The target was isomaltosyltransferase (ctsY) from Sporosarcina globispora.

Target sequence: VEYEAEFGVQSGVSTNTNHAGYTGTGFVDGFETLGDNVAFDVSVKAAGTYTMKVRYSSGAGNGSRAIYVNNTKVTDLALPQTTSWDTWGTATFSVSLSTGLNTVKVSYDGTSSLGINFDNIAIV

Starting antibody Fv, with VH and VL each numbered sequentially: VH: QVQLQESGPGLVKPSETLSLTCTVSGFSISSYYVHWVRQAPGKGLEWLGVIWSSGRTDYNTPFTSRLTISVDTSKNQFSLKLSSVTAADTAVYYCAREWYGYTYGPFDYWGQGTLVTVSS VL: EIVLTQSPDFQSVTPKEKVTITCRASQSIGSNIHWYQQKPDQSPKLLIKRASQSISGIPSRFSGSGSGTDFTLTINSLEAEDAATYYCHQSYKWPLTFGQGTKLEIK

Predicted complex (target, then binder):
């Protein structure tokens, strides 16, 4: 199940289309201020450990974003450089999810780096 | 305090290579990207190109065969070389920093500019 | 390449009046337009980003609006120090381009 970034709940960020290769109707950029984020309601039938993936572009270098689940930080996700801003990579992480609805955020916080373009997040 | 400063020869002969340096301070060159923009006397602004922290460059189409942008991270210096110049290359040359978090985005700090005249 | 056409090319204006400058893009660019002020013998100065977003340190009389292809920079209650040339700039698509400029002079 894929969650498009442009349909997530955006705080401090915005949808853009100024680079090719995104899925859906766009991607999210504008992670410039601490706390800027996109949030998703992710529902699972059983509590457990899940592998999720972020599709992103980081054409200027190695970036990173913080991942929060239910308002608790779970990791600083490395987003290795992509070969261009029109090339998209995938970064994966493990997360514990509760039965039912979980709020998953991709956030720019004090340990985050670089501008990146965020396309979608998915359960693998 | 963010600063960008262009430097280089003010006069270049036709057919030779124009070579400029932009020295920066007050920000991490690994996190911000510096673009080159020029302005012919009495004319508008023309984007030339950018170098990313990875070393990759994007150049405006008319300049792809003549333009080289590079960076020396140990000196906090960006360089611009434009080969085979003509009178049409006479301009004030600026380096400018891209606003953090966008790509592509606006330019929040500019150098003072340096005039380069192409003349015999 | 995306062409930005500004209007007017030149305007002589009276202090305290409202001034509008338009920028039309040759294709839709969302809100990927930025506005700069350039005074004689100075480098450009960013006034507005992403069509309408304010910049810290820029007087509130400057505002921007628009999306898609048509954008406007507004100066509410013009001041003498606002005499300058104004440029729009698109960051939607490589190569980046600027409008041809709008020169404002004080009557």
């Amino acid at each position: 199940v894929e969650y498009e970034a442009e349909f997530g709940v955006q705080s401090g960020v915005s949808t853009n289309t100024n680079h090719a290769g995104y899925t859906g109707t766009g991607f999210v950029d504008g992670f410039e201020t601490l706390g800027d984020n996109v949030a998703f309601d992710v529902s699972v039938k059983a509590a457990g450990t899940y592998t999720m993936k972020v599709r992103y572009s980081s054409g200027a270098g190695n970036g990173s974003r913080a991942i929060y689940v239910n308002n608790t930080k779970v990791t600083d996700l490395a987003l290795p450089q992509t070969t261009s801003w029109d090339t998209w990579g995938t970064a994966t992480f493990s997360v514990s999810l509760s039965t039912g609805l979980n709020t998953v955020k991709v956030s720019y916080d004090g340990t985050s780096s670089l501008g990146i373009n965020f396309d979608n997040i998915a359960i693998v | 305090q963010v600063q960008l400063q262009e430097s280089g020869p003010g006069l270049v002969k036709p057919s030779e290579t124009l070579s400029l340096t932009c020295t920066v301070s007050g920000f991490s060159i690994s996190s911000y990207y510096v673009h080159w923009v020029r302005q012919a006397p009495g004319k508008g602004l023309e984007w030339l190109g950018v170098i990313w922290s990875s070393g990759r460059t994007d150049y405006n189409t008319p300049f792809t065969s003549r333009l080289t942008i590079s960076v020396d991270t140990s000196k906090n210096q960006f360089s611009l070389k434009l080969s085979s110049v003509t009178a049409a290359d006479t301009a004030v040359y600026y380096c400018a920093r891209e606003w953090y978090g966008y790509t592509y985005g606006p330019f929040d700090y500019w150098g003072q500019g340096t005039l380069v005249t192409v003349s015999s | 390449e995306i062409v930005l056409t500004q209007s007017p090319d030149f305007q002589s204006v009276t202090p305290k009046e409202k001034v509008t400058i338009t920028c039309r893009a040759s294709q839709s660019i969302g809100s990927n337009i930025h506005w700069y002020q350039q005074k004689p013998d100075q480098s450009p100065k960013l006034l507005i980003k992403r069509a309408s977003q304010s910049i810290s340190g820029i007087p509130s009389r400057f505002s921007g609006s628009g999306s898609g292809t048509d954008f406007t920079l507004t100066i509410n209650s013009l001041e003498a120090e606002d005499a300058a040339t104004y440029y729009c700039h698109q960051s939607y698509k490589w190569p980046l381009t600027f409008g041809q400029g709008t020169k404002l002079e004080i009557k």

All structures and changes in binding were computed predictions, not measurements.

## Variant 1

VH Trp99Lys/Gly101Thr left predicted affinity about the same. Lysine replaced tryptophan's hydrogen bond to target Glu32 with a salt bridge, while threonine kept the backbone bond to target Gly30 and added packing. Losses elsewhere, including the hydrogen bond from VH Tyr102 to target Glu32, may have offset these gains. The starting design remained the current lead.

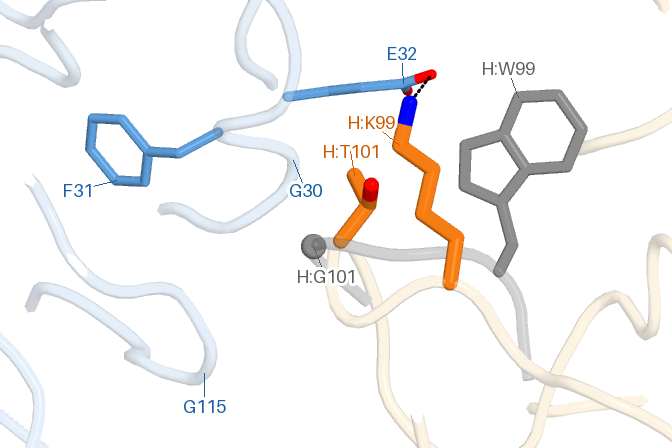
VH Trp99Lys/Gly101Thr beside target Gly30 and Glu32, with old side chains gray, new ones orange and target residues blue. Each close-up shows one of several predicted models, with close polar atoms joined by dashes; the text counts only contacts that most of the models share.

## Variant 2

With VH Tyr104Asn and VL Arg50Lys, the modelled interface deteriorated sharply. The tyrosine had rested against target His19, and the arginine had formed a hydrogen bond to target Ser14 and a salt bridge to Asp29. The variant could not be placed reliably, so its new contacts were unknown.

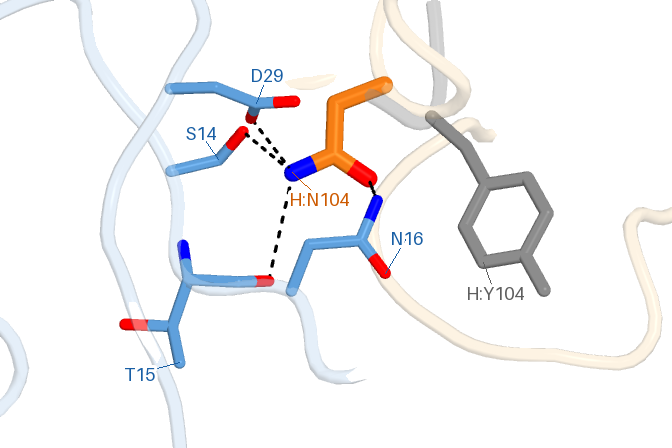
VH Tyr104Asn near target Ser14 and Asp29, with the old binder laid onto the new pose.

## Variant 3

VH Thr103Ser with VL Gln53Lys made little difference to predicted affinity. Serine stayed against target Trp85 and hydrogen-bonded to His19 and Asn117, while lysine only grazed target Ser14. VH Arg56, however, lost its bond to target Thr83. Neither swap was kept.

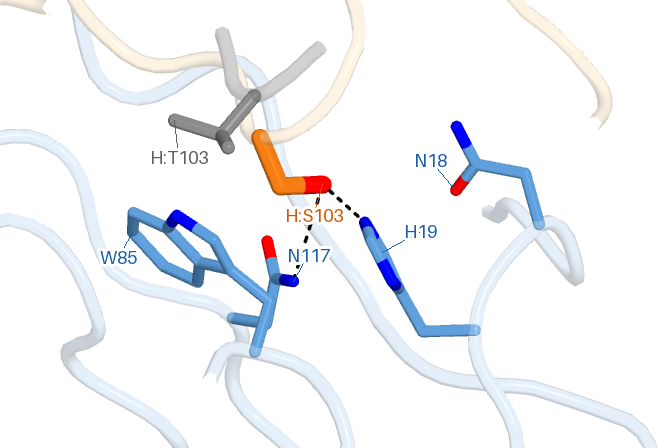
VH Thr103Ser among target His19, Trp85 and Asn117.

## Variant 4

The modelled interface improved greatly with VH Ser30Thr/Ser53Thr/Thr103Ala, which became the current lead. Each new residue repeated its predecessor's contacts: VH Thr30 brushed target Leu114, VH Thr53 hydrogen-bonded to the backbone of target Ala60, and VH Ala103 met target His19 and Trp85. The contacts did not explain the gain, and no single swap could be credited.

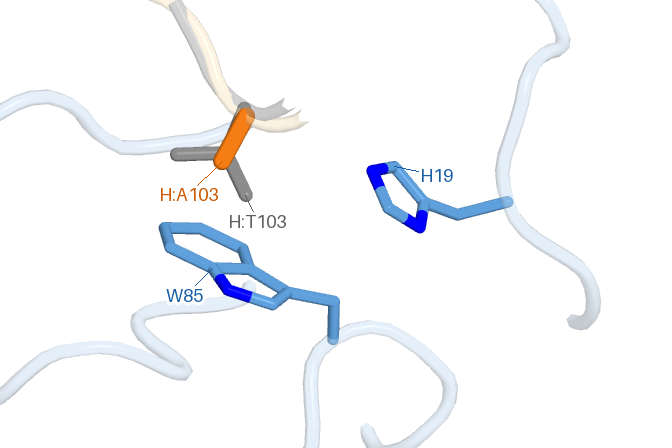
VH Thr103Ala beside target His19 and Trp85.

## Variant 5

Predicted affinity was lower for VH Ser54Glu/Ala103Ser. Glutamate still reached target Gln81 but gave up the hydrogen bonds that VH Ser54 had made to the backbone of target Ala60, suggesting that a long side chain fitted this loop poorly. VH residues 103 and 104 also lost their backbone bonds to target His19.

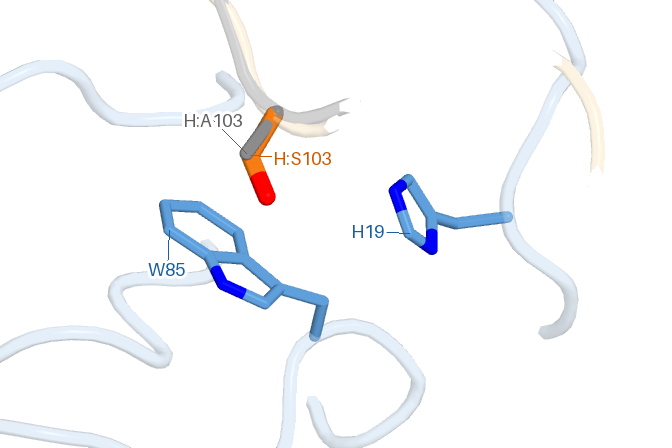
VH Ala103Ser beside target His19 and Trp85.

## Variant 6

VH Ala103Ser/Gly105Ala gave far lower predicted affinity, and no dependable binding geometry emerged. VH Gly105 had made no stable target contact. Since serine at VH 103 was tolerated in other variants, the likelier cause was that CDR-H3 needed glycine's small size or backbone freedom.

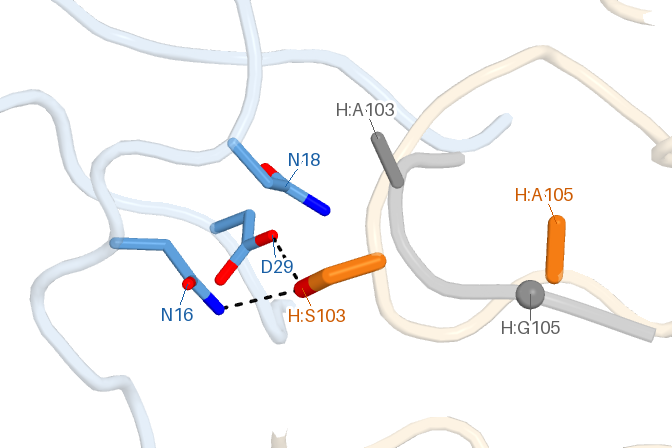
VH Ala103Ser/Gly105Ala near target Asn16, Asn18 and Asp29, with the old binder superposed on the new pose.

## Variant 7

The modelled interface deteriorated severely under VH Tyr33Thr/Arg56Tyr/Trp99Arg/Tyr100Arg with VL Asn32Leu. In the current lead, VH Tyr100 lay against target Glu32, Tyr108 and Leu114, VH Tyr33 touched target Ala60, and the other replaced residues supplied hydrogen bonds. Losing aromatic packing plausibly mattered, but the variant's placement was too uncertain, and its swaps too many, to assign a cause.

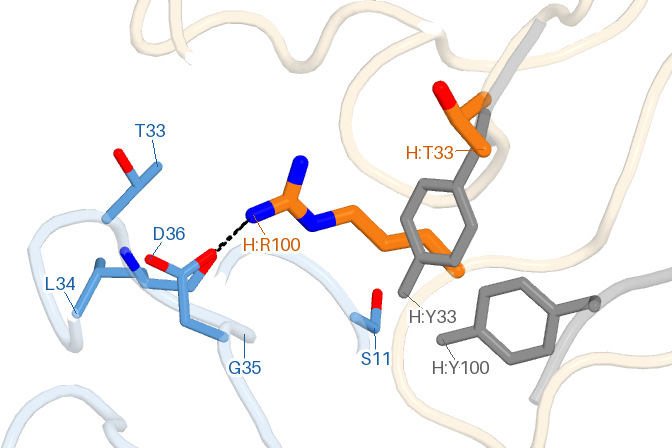
VH Tyr33Thr/Tyr100Arg near target Thr33, Leu34 and Asp36, with the old binder overlaid on the new pose.

## Variant 8

VH Ser54Thr/Ala103Ser lowered predicted affinity. Although the new serine hydrogen-bonded to target His19 and Asn117, threonine held only target Gln81 and let go of Ala60, perhaps because its branched side chain crowded the loop. VH Tyr104 also lost backbone bonds to target Asn18 and His19.

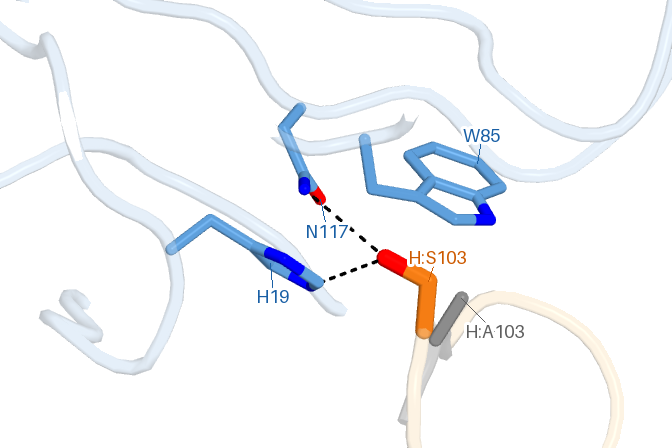
VH Ala103Ser with target His19, Trp85 and Asn117.

## Variant 9

Predicted affinity was essentially unchanged by VH Ala103Ser with VL Lys93Asn, and the current lead stood. Serine added bonds to target Asn18 and Asn117, while VH Tyr104 lost its bond to target His19. Neither residue at VL 93 engaged the target steadily. This neutral result implicated VH 54 in variants 5 and 8.

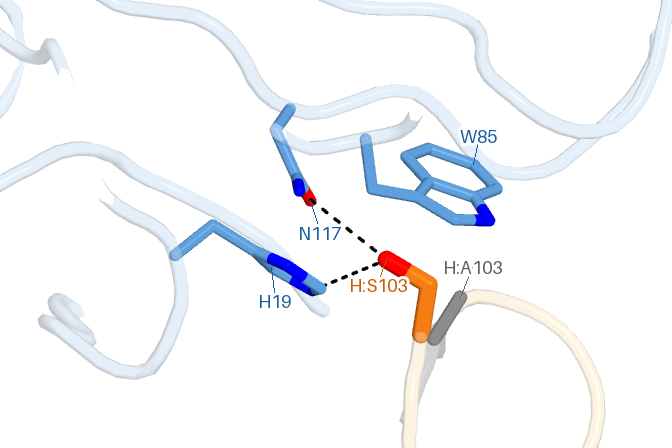
VH Ala103Ser near target His19, Trp85 and Asn117.

## Variant 10

VH Arg56Gln/Ala103Ser with VL Ile33Leu/Lys93Ser/Trp94Arg gave higher predicted affinity, and all were carried forward. The shorter, neutral glutamine hydrogen-bonded to target Gln81, whereas arginine had reached the backbone of Gly59. VH Ser103 preserved alanine's contacts, VL Arg94 skimmed target Asp86, and the other VL swaps made no lasting contact. The pairing of glutamine amides may have helped, but it was not tested alone.

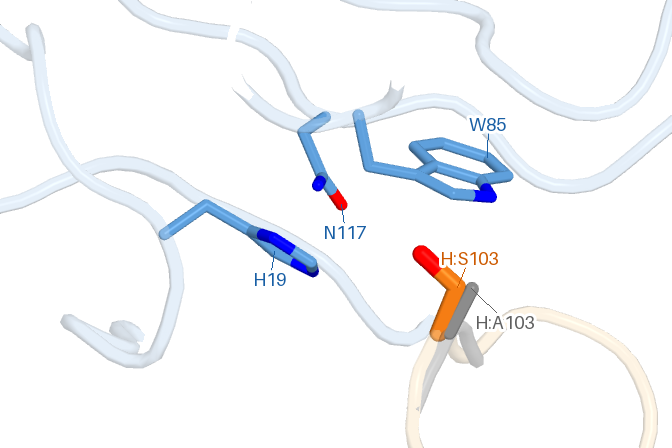
VH Ala103Ser alongside target His19, Trp85 and Asn117.

## Variant 11

With VH Glu98Gln and VL Asn32Asp/Ser93Lys, the modelled interface improved, making this the current lead. Aspartate retained the hydrogen bond to target Asn16. VL Tyr92 gained bonds to target Thr17 and Asn18, although VL Arg50 lost its salt bridge to target Asp29. Neither VH 98 nor VL 93 touched the target consistently, so any contribution was presumably indirect, through charge or loop shape.

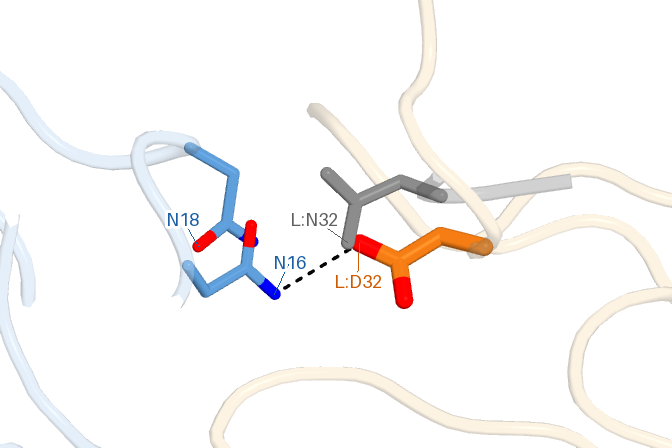
VL Asn32Asp beside target Asn16 and Asn18.

## Variant 12

VH Ser54Asn/Tyr102Leu had lower predicted affinity. Asparagine bonded to target Gly59, Ala60 and Gln81, but neighbouring VH Thr53 and Gln56 lost bonds to the target. Leucine, lacking tyrosine's ring and hydroxyl, stayed against target Asp29 but surrendered contact with Gly30 and Glu32. Either swap could have been responsible.

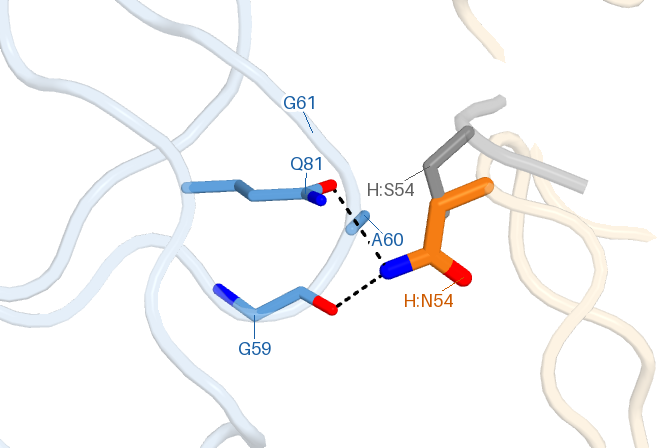
VH Ser54Asn among target Gly59, Ala60 and Gln81.

## Variant 13

After VH Gln56Arg/Gln98Glu with VL Lys93Ser, predicted affinity was much lower. Arginine returned to the backbone of target Gly59, forfeiting glutamine's bonds to Gln81 and Thr83, and VL Tyr92 lost its backbone bond to target Asn18. This was consistent with a preference for glutamine at VH 56, though the other reversions may have mattered without direct contact.

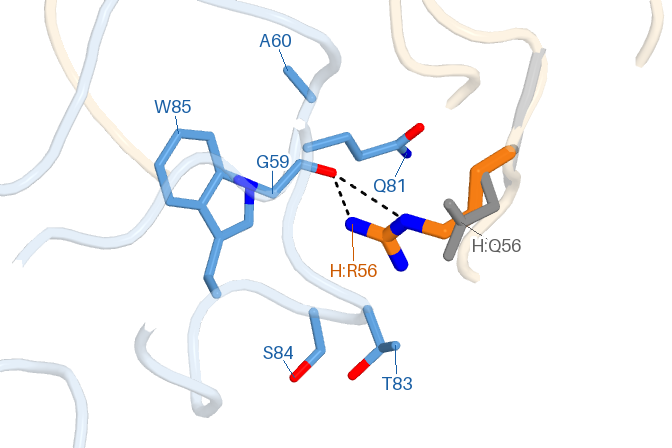
VH Gln56Arg with target Gly59, Gln81 and Thr83.

## Variant 14

The modelled interface deteriorated with VH Ser54Thr and VL Lys93Arg. Threonine again kept target Gln81 but lost the bonds to Ala60, while arginine made only marginal contact with target Asn18. The resemblance to variant 8 suggested that losing serine was the main cost.

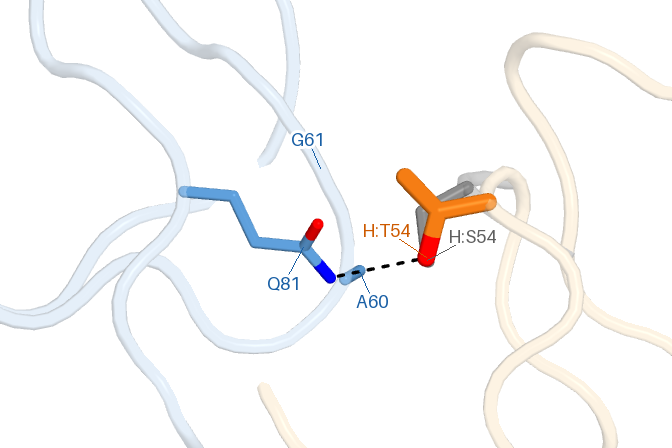
VH Ser54Thr beside target Ala60, Gly61 and Gln81.

## The resulting design

Variant 11 was the best overall, with far higher predicted affinity than the start. It carried VH Ser30Thr/Ser53Thr/Arg56Gln/Glu98Gln/Thr103Ser and VL Asn32Asp/Ile33Leu/Trp94Arg.

Final sequence: VH: QVQLQESGPGLVKPSETLSLTCTVSGFSITSYYVHWVRQAPGKGLEWLGVIWTSGQTDYNTPFTSRLTISVDTSKNQFSLKLSSVTAADTAVYYCARQWYGYSYGPFDYWGQGTLVTVSS VL: EIVLTQSPDFQSVTPKEKVTITCRASQSIGSDLHWYQQKPDQSPKLLIKRASQSISGIPSRFSGSGSGTDFTLTINSLEAEDAATYYCHQSYKRPLTFGQGTKLEIK

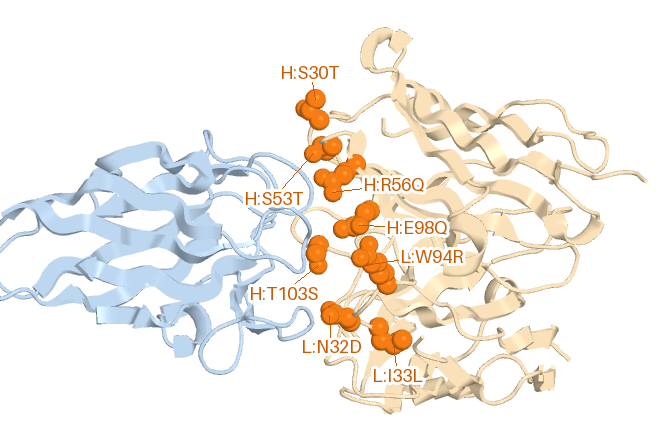
The final complex, with the target pale blue, the binder pale orange and side chains that differ from the start as orange spheres.

The predictions favored an aromatic CDR-H3, with VH Trp99, Tyr100 and Tyr102 around target Glu32 and VH Tyr104 against target His19. A small residue at VH 103, alanine or serine, suited target Trp85. At target Ala60, they favored packing from VH Tyr33 and Trp52 and hydrogen bonds from the small hydroxyl residues VH Thr53 and Ser54, with VH Gln56 reaching target Gln81 nearby. Polar contacts from VL Asp32 and Tyr92 covered target Asn16 to Asn18, and VL Lys49 formed a salt bridge to target Glu32.

The predictions disfavored larger side chains at VH 54, replacement of VH Gly105, removal of the interface tyrosines, and the joint return to VH Arg56, VH Glu98 and VL Ser93. Each of these cautions was inferred from swaps made in combination.